Q: A methionine on a strand of the target, a bacterial pyridoxamine 5'-phosphate oxidase N-terminal domain-containing protein, sits where binder phenylalanine and leucine side chains meet.

The target sequence is MITQEMKEIINSQLAMVATVDAKGQPNIGPKRSMRLWDDKTFIYNENTDGQTRINIEDNGKIEIAFVDRERLLGYRFVGTAEIQTEGTYYEAAKKWAEGRMGVPKAVGIIHVERIFNLQSGANAGKEIT

The starting minibinder is GFEFDEDEEDMPTEEFLEYLKKEYGPEAKKAFVKQLEKIYENARKNGLSPEEVIAAALAALIALLLFGAEALAAMSS

A model of the two together, with the target as the first chain:
Amino acid sequence: MITQEMKEIINSQLAMVATVDAKGQPNIGPKRSMRLWDDKTFIYNENTDGQTRINIEDNGKIEIAFVDRERLLGYRFVGTAEIQTEGTYYEAAKKWAEGRMGVPKAVGIIHVERIFNLQSGANAGKEIT
Amino acid sequence: GFEFDEDEEDMPTEEFLEYLKKEYGPEAKKAFVKQLEKIYENARKNGLSPEEVIAAALAALIALLLFGAEALAAMSS
């Protein structure tokens, strides 16, 4: 599902994350710790108990985007998310945080369902799955 | 000066708008705010689902990041 070309962008660009609350209000902003767990799963370290976590716990709806302005390339990932405070994902998030940031309050797990190409040209906006 | 705190990367939309102004300029913030207002208006008029709201908000941001404030402003015409 997630290709090597996508991984290059994922590993070099800041993830932009969009969620929505129960009233339909979007929340959008970056998550520096967003990274691949496997070829269909992202994880991020939830450090703040902010609106993103609230929205995920309410409805699980999420989209993330990685954009390289210099290359005019990007990918948008659509999926469902969950929050965990223990278990294998959480232990991995704690280990990853060592030397990088504080101990996470939780781990966010994003199960990718659809992928869209954001680059200009013939493939702009086309779904990749 | 102002520093971006990693613990604040999960910021409310208003903080992120200030981040956009700082990193991409005041026209970027202004254009993005206009698009968010349009998304709200459209959702009320046409009954957009939560999925449609999320997709629209993120698409507006992507257009800004790839193509700049002028391209985003053209989307709202």

How do they fit together?

A: That methionine, target M16, belongs to a largely nonpolar surface that includes A18, P26, I28, A65 and V67. The binder lays helix 3 across it, with helices 1 and 2 and the N-terminal loop adding contacts. All structures and outcomes here are computed, and none is measured in an experiment.

Q: What does the first step, E9R+Y24F+L61I+L65R, do to the binder?

A: It is predicted to destabilize the complex, so the start remains the running best. Beforehand, binder E9 touches target K31, Y24 touches target R69, L61 rests on target M16 and I28, and L65 covers target V67. The variant cannot be placed reliably. Arginines beside a lysine and over a valine are plausible liabilities, but no swap is isolated.

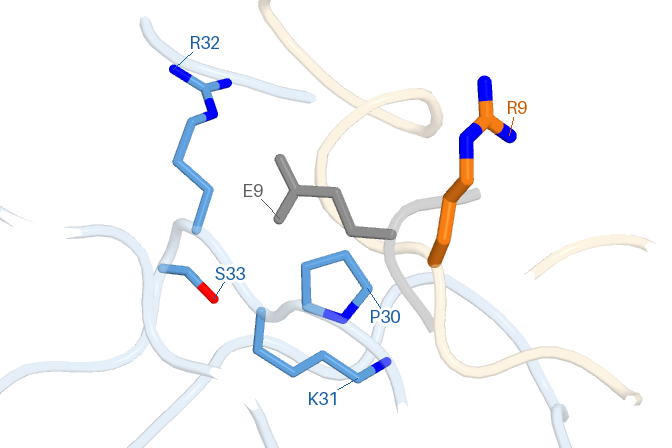
E9R is shown near target P30, K31 and R32, with the old side chain gray, the new one orange and target residues blue. Dashes in these pictures mark polar contacts in a single prediction; only those that persist from model to model count as bonds in the text.

Q: How does L66M+E70A fare?

A: Predicted affinity increases, and the pair is carried forward. In helix 3, binder M66 keeps the leucine's contacts with target V67 and L72 and reaches target L73. Binder F4 also picks up target R32. A longer, flexible side chain may suit that nonpolar patch, though E70A, without lasting contact in helix 4, could contribute.

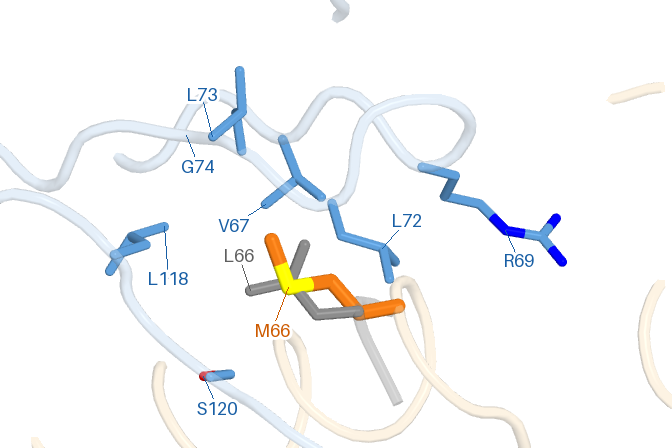
L66M is shown with target V67, L72, L73 and L118.

Q: What about F32Q+S76N?

A: Computed binding goes down sharply, and both swaps are dropped. Binder F32, in helix 2, lies against target I28, while binder S76 has no stable partner. No trustworthy arrangement emerges for the variant. Replacing an aromatic ring with a polar amide probably costs nonpolar packing, although the pair cannot be separated.

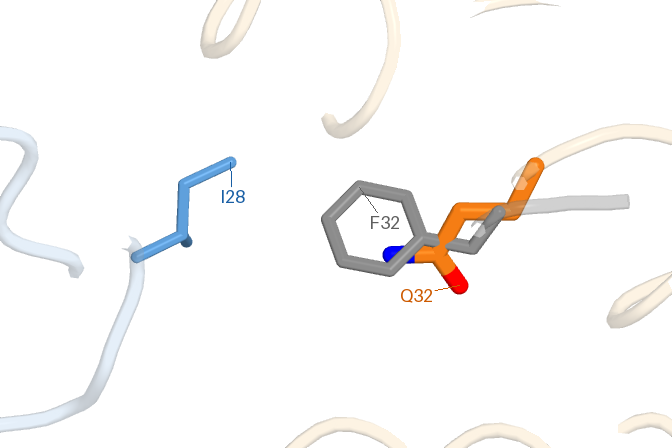
F32Q appears beside target I28.

Q: And F2L+F32H+R44L+V53L?

A: That set is expected to hurt badly, leaving the running best unchanged. Before the swaps, binder F2 touches target L14 and P30, F32 meets target I28, and V53 fits against target V20 and P26. Binder R44 has no regular contact. The new geometry is uncertain. A more polar residue at binder position 32 is again a suspect, as is crowding at 53.

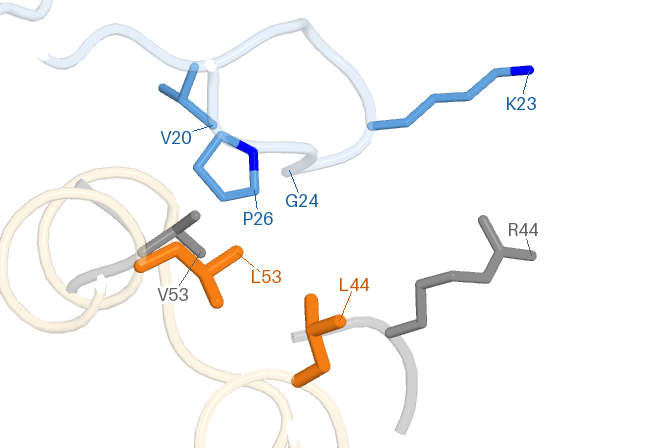
V53L and R44L are drawn with target V20, K23, G24 and P26.

Q: What comes of T13M+E51A+I62E+M75Q?

A: Predicted affinity decreases steeply, so nothing is kept. The swaps remove side chains from a hydrogen-bonding position, binder T13 at target N27, and a salt bridge, binder E51 with target K61. They also put a charge where binder I62 covers target A65 and L118. Binder M75 makes no lasting contact. Any of the interface changes could be costly, but there is no dependable structure to judge from.

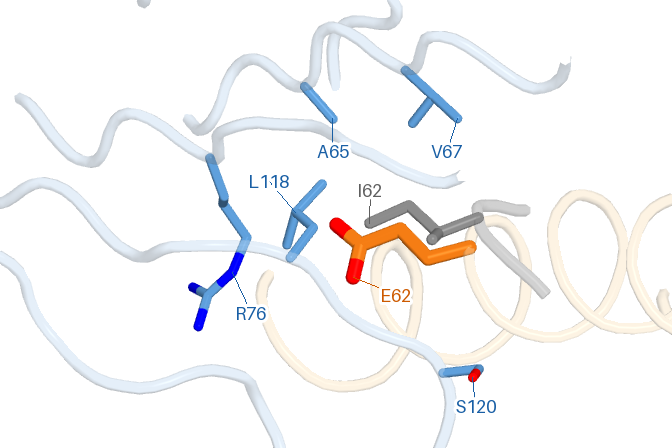
I62E is shown among target A65, V67, R76 and L118.

Q: How about F2L+F16H+Y40V+L58F?

A: It is predicted to destabilize the complex greatly and is discarded. Besides changing binder F2, it alters F16, which covers target M16, G29 and P30, and Y40, which lies along target G24 and Q25. Binder L58 nestles among target A18, E63, I64, A65 and R76. Lost aromatic packing or an oversized ring at 58 might be responsible, but the variant's placement is unresolved.

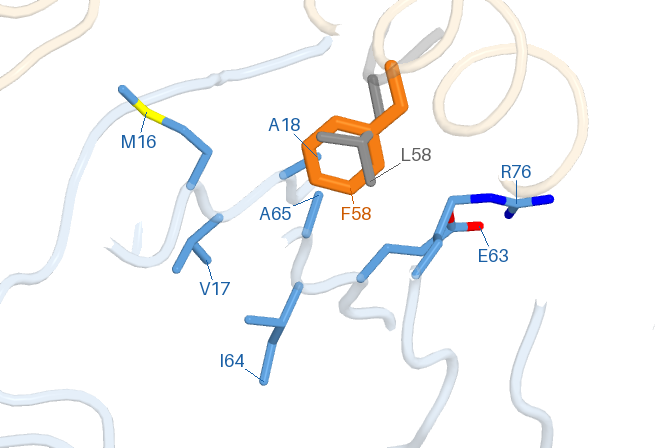
L58F is drawn against target M16, A18, E63, A65 and R76.

Q: What happens with P12D+Y40H?

A: Computed binding goes up, making this the running best. Binder P12 has no steady partner, whereas D12 hydrogen bonds from the loop to target N27 and T52 and to the backbone of Q51 and T52. In helix 2, binder H40 retains the packing on target G24 and Q25 and adds hydrogen bonds to Q25 and the K23 backbone. Binder M11 and T13 also gain backbone pairing with target P30 and I28. Both swaps appear to satisfy polar groups at the edge of the site, so neither earns sole credit.

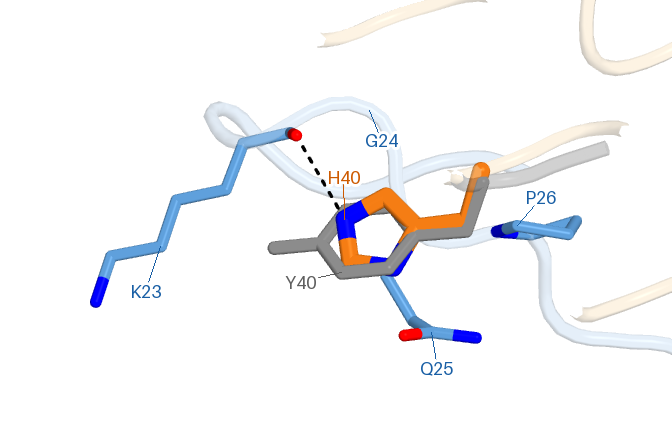
Y40H is shown beside target K23, G24, Q25 and P26.

Q: Where does E3N+E8S+I54V lead?

A: It is expected to help, and all three carry forward. In helix 3, binder V54 still sits on target A18, T19, V20, I62 and E63, but lets go of target K61. Binder S8 only grazes the target, losing the backbone hydrogen bond from E8 to target R32, and binder position 3 stays unengaged. Binder L36 gains target P26. The smaller valine may let the helices settle closer, though the contacts do not establish that.

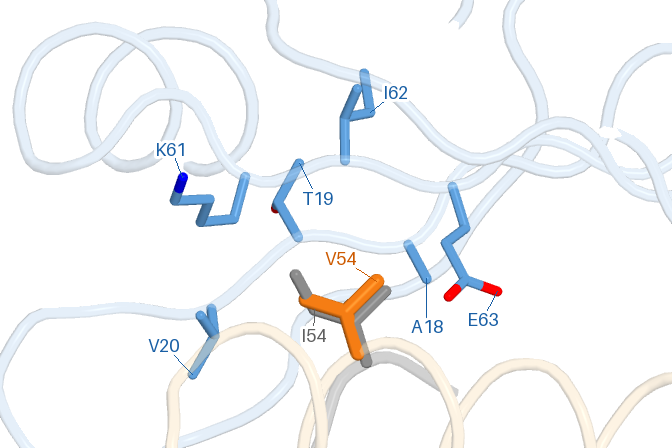
I54V appears with target A18, V20, K61 and E63.

Q: What is the result of F2Y+H40W+L61M?

A: There is a large decrease in predicted affinity, and the running best stands. Binder W40 lies on target G24, Q25 and P26 but lacks the histidine's hydrogen bonds. Binder M61 keeps target M16 and I28, and position 2 has no stable contact either way. Elsewhere, binder F16, Y24 and P50 lose target I28, R69 and K61, respectively. The bulky tryptophan may both cost polar bonds and shift the binder.

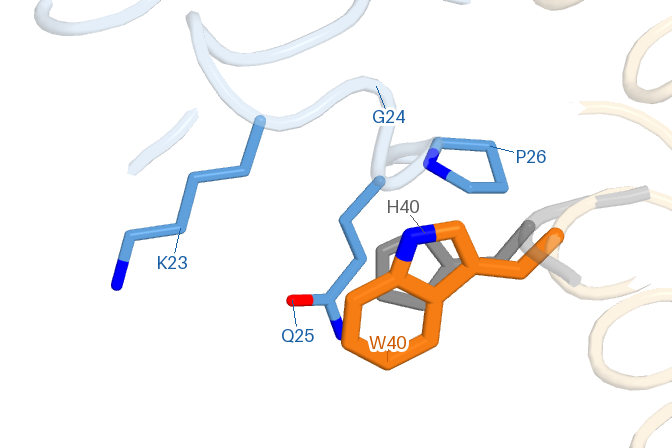
H40W is drawn with target K23, G24, Q25 and P26.

Q: And Y24M+R44Q+A63V+A70E?

A: This step is predicted to stabilize the complex and becomes the running best. The contacts do not explain why. Binder M24, in helix 1, gives up the tyrosine's hydrogen bond to target R69 and merely brushes it. Binder position 44 still skims target K23, while V63 and the restored E70 have no regular partners. Binder V54 does regain target K61.

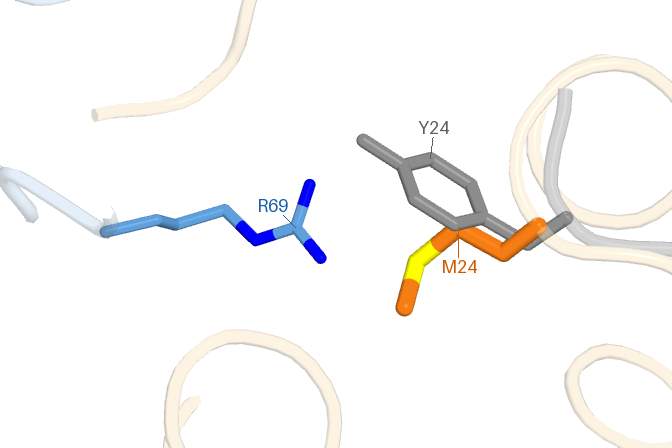
Y24M is shown next to target R69.

Q: How does P50Y+V54Y+L58I compare?

A: Computed binding is about level, so the swaps are not adopted. Binder Y50 extends beyond target K61 to V20, A22 and N59, and binder Y54 trades target T19 for V78. Binder I58 exchanges target I64 for I28. Losses elsewhere, including binder F16 on target I28 and binder I62 on target A65, may offset the broader coverage.

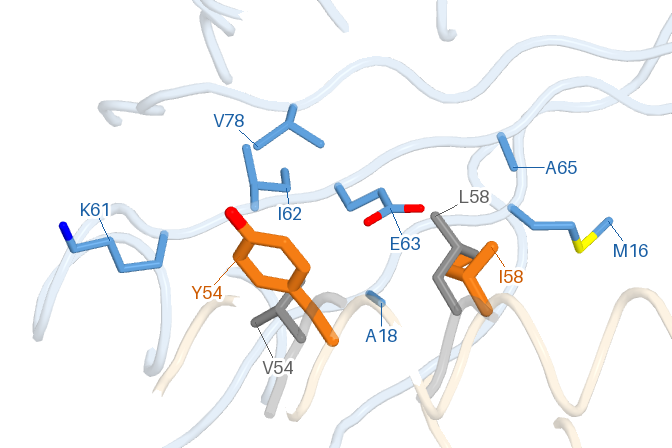
L58I and V54Y appear with target M16, A18, K61, E63 and V78.

Q: What about E9K+L58I?

A: Predicted affinity hardly moves, and the running best stays. Binder position 9 only brushes target P30 and R32 with either charge, which may be why the reversal is tolerated. Binder I58 keeps target A18, E63, A65 and R76 but loses M16 and I64, while binder L36 gains target I28.

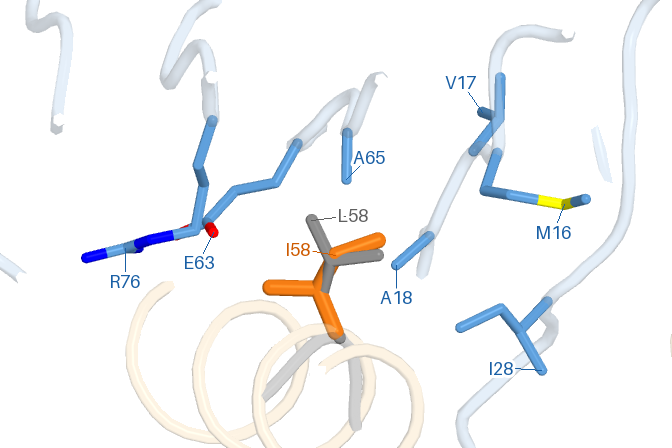
L58I is shown with target M16, A18, I28, E63 and A65.

Q: What does P50A+V53L+L58M+I62M do?

A: These helix 3 swaps are expected to hurt and are left behind. Binder A50 still meets target K61, but binder E51 loses its salt bridge there. Binder L53 slips from target P26 toward G24, binder M58 trades target M16 for V17, and binder M62 adds target V67. The start of the helix may sit less well, though no single swap can be blamed.

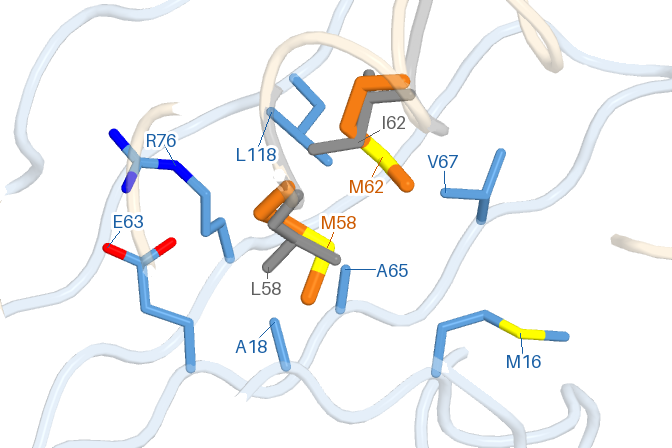
L58M and I62M are drawn with target M16, A18, A65, V67 and L118.

Q: And G1Q+V54A+L58M+L61W?

A: Computed binding is roughly unchanged, so none is retained. Binder Q1 touches target R69 in place of glycine's backbone bonds to target Q13 and V67. Binder A54 reaches only target A18 and E63, M58 adds target V17, and W61 stays on target M16 and I28. Larger residues along the helix may compensate for the small alanine.

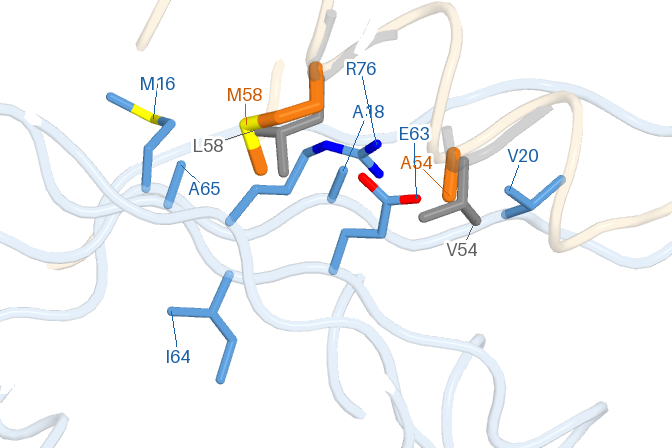
L58M and V54A appear with target M16, A18, V20 and E63.

Q: How does N42E+A55R turn out?

A: It is expected neither to help nor to hurt, and is set aside. Binder position 42 has no lasting contact in either form. Binder A55 grazes target E63 and R76, whereas R55 brings its positive charge near target R76 and R114. That looks unfavorable, but a flexible, solvated side chain may soften the repulsion.

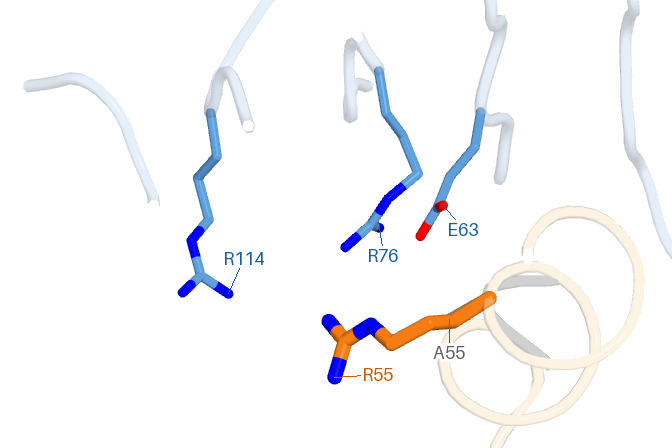
A55R is shown near target E63, R76 and R114.

Q: What follows from F4Q+M66F?

A: Predicted affinity stays about the same, as does the choice of running best. Binder Q4 gives up target M16 but hydrogen bonds to the backbone of target S12, R32 and M34. Binder F66 adds target L73 to V67, L72 and L118. Meanwhile, binder L58 loses target M16 and binder I62 loses target A65, so gains and losses may cancel.

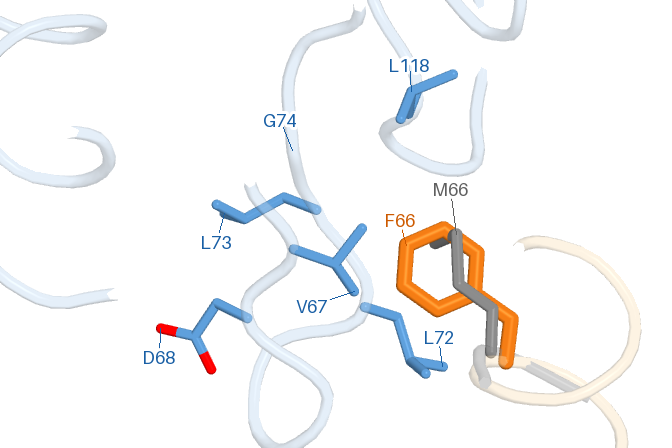
M66F is drawn among target V67, L72, L73 and L118.

Q: What about A59I+S76A?

A: No real change in stability is predicted, and the pair is not kept. Binder I59 newly reaches target R76 from helix 3, position 76 of the binder remains unengaged, and binder V54 loses target K61. An added contact need not bring a net gain.

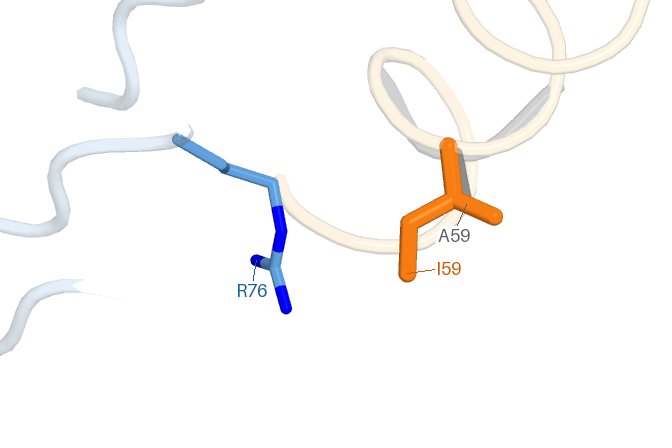
A59I appears beside target R76.

Q: And E14P+F32L+L58I?

A: Computed binding holds about steady, so the running best remains. Binder position 14 has no regular partner. Binder L32 preserves the contact with target I28, suggesting that nonpolar character matters more there than a ring. Binder I58 again loses target M16 and I64, while target I28 gains binder L36 and loses binder L61.

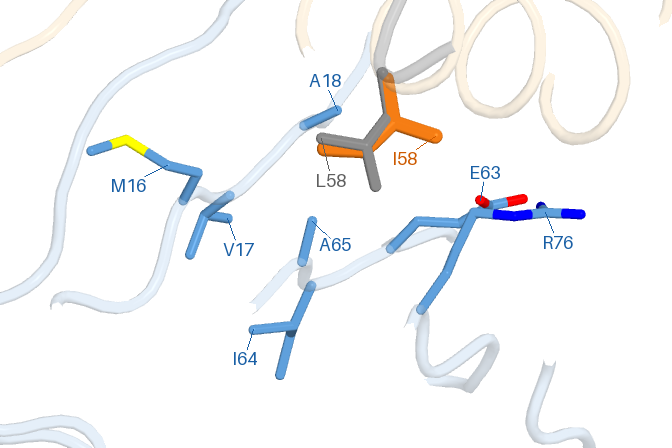
L58I is shown against target M16, A18, E63, I64 and A65.

Q: Which design is the best overall?

A: It is the one carrying E3N+E8S+P12D+Y24M+Y40H+R44Q+I54V+A63V+L66M. Its predicted binding is far better than the start's, and its interface is modelled with confidence.

Its sequence is GFNFDEDSEDMDTEEFLEYLKKEMGPEAKKAFVKQLEKIHENAQKNGLSPEEVVAAALAALIVLLMFGAEALAAMSS

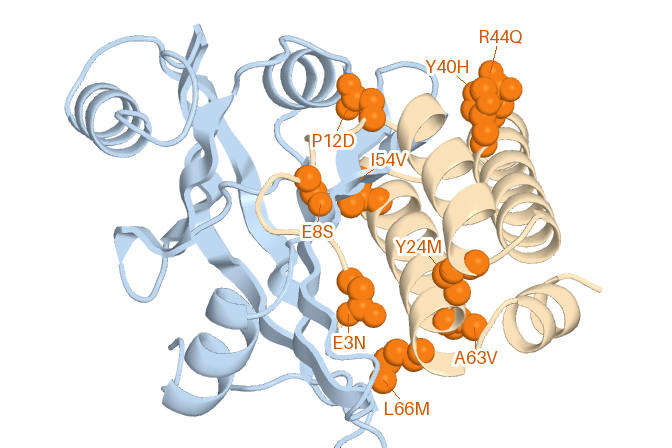
The whole final complex shows the target in pale blue and the binder in pale orange, with side chains that differ from the start as orange spheres.

Q: What does this target want from a binder?

A: The predictions favor a nonpolar face on helix 3, with binder V53, V54, A57, L58, L61, I62, L65 and M66 covering the target from V20 and P26, across M16 and A65, to V67 and L72. Binder F16 and a nonpolar residue at 32 flank it at target I28. Positions 54, 58 and 66 of the binder accept other hydrophobic shapes in some combinations, without further predicted gain.

Around that core, the predictions favor compact polar partners: binder D12 at target N27 and T52, binder H40 at target K23 and Q25, and binder E51 opposite target K61. They disfavor combinations that put charges at binder 62 or 65, polar residues at 32, leucine at 53, or valine or tryptophan at 40, or that break the E51 salt bridge. Because the swaps come in groups, each of these preferences remains an inference.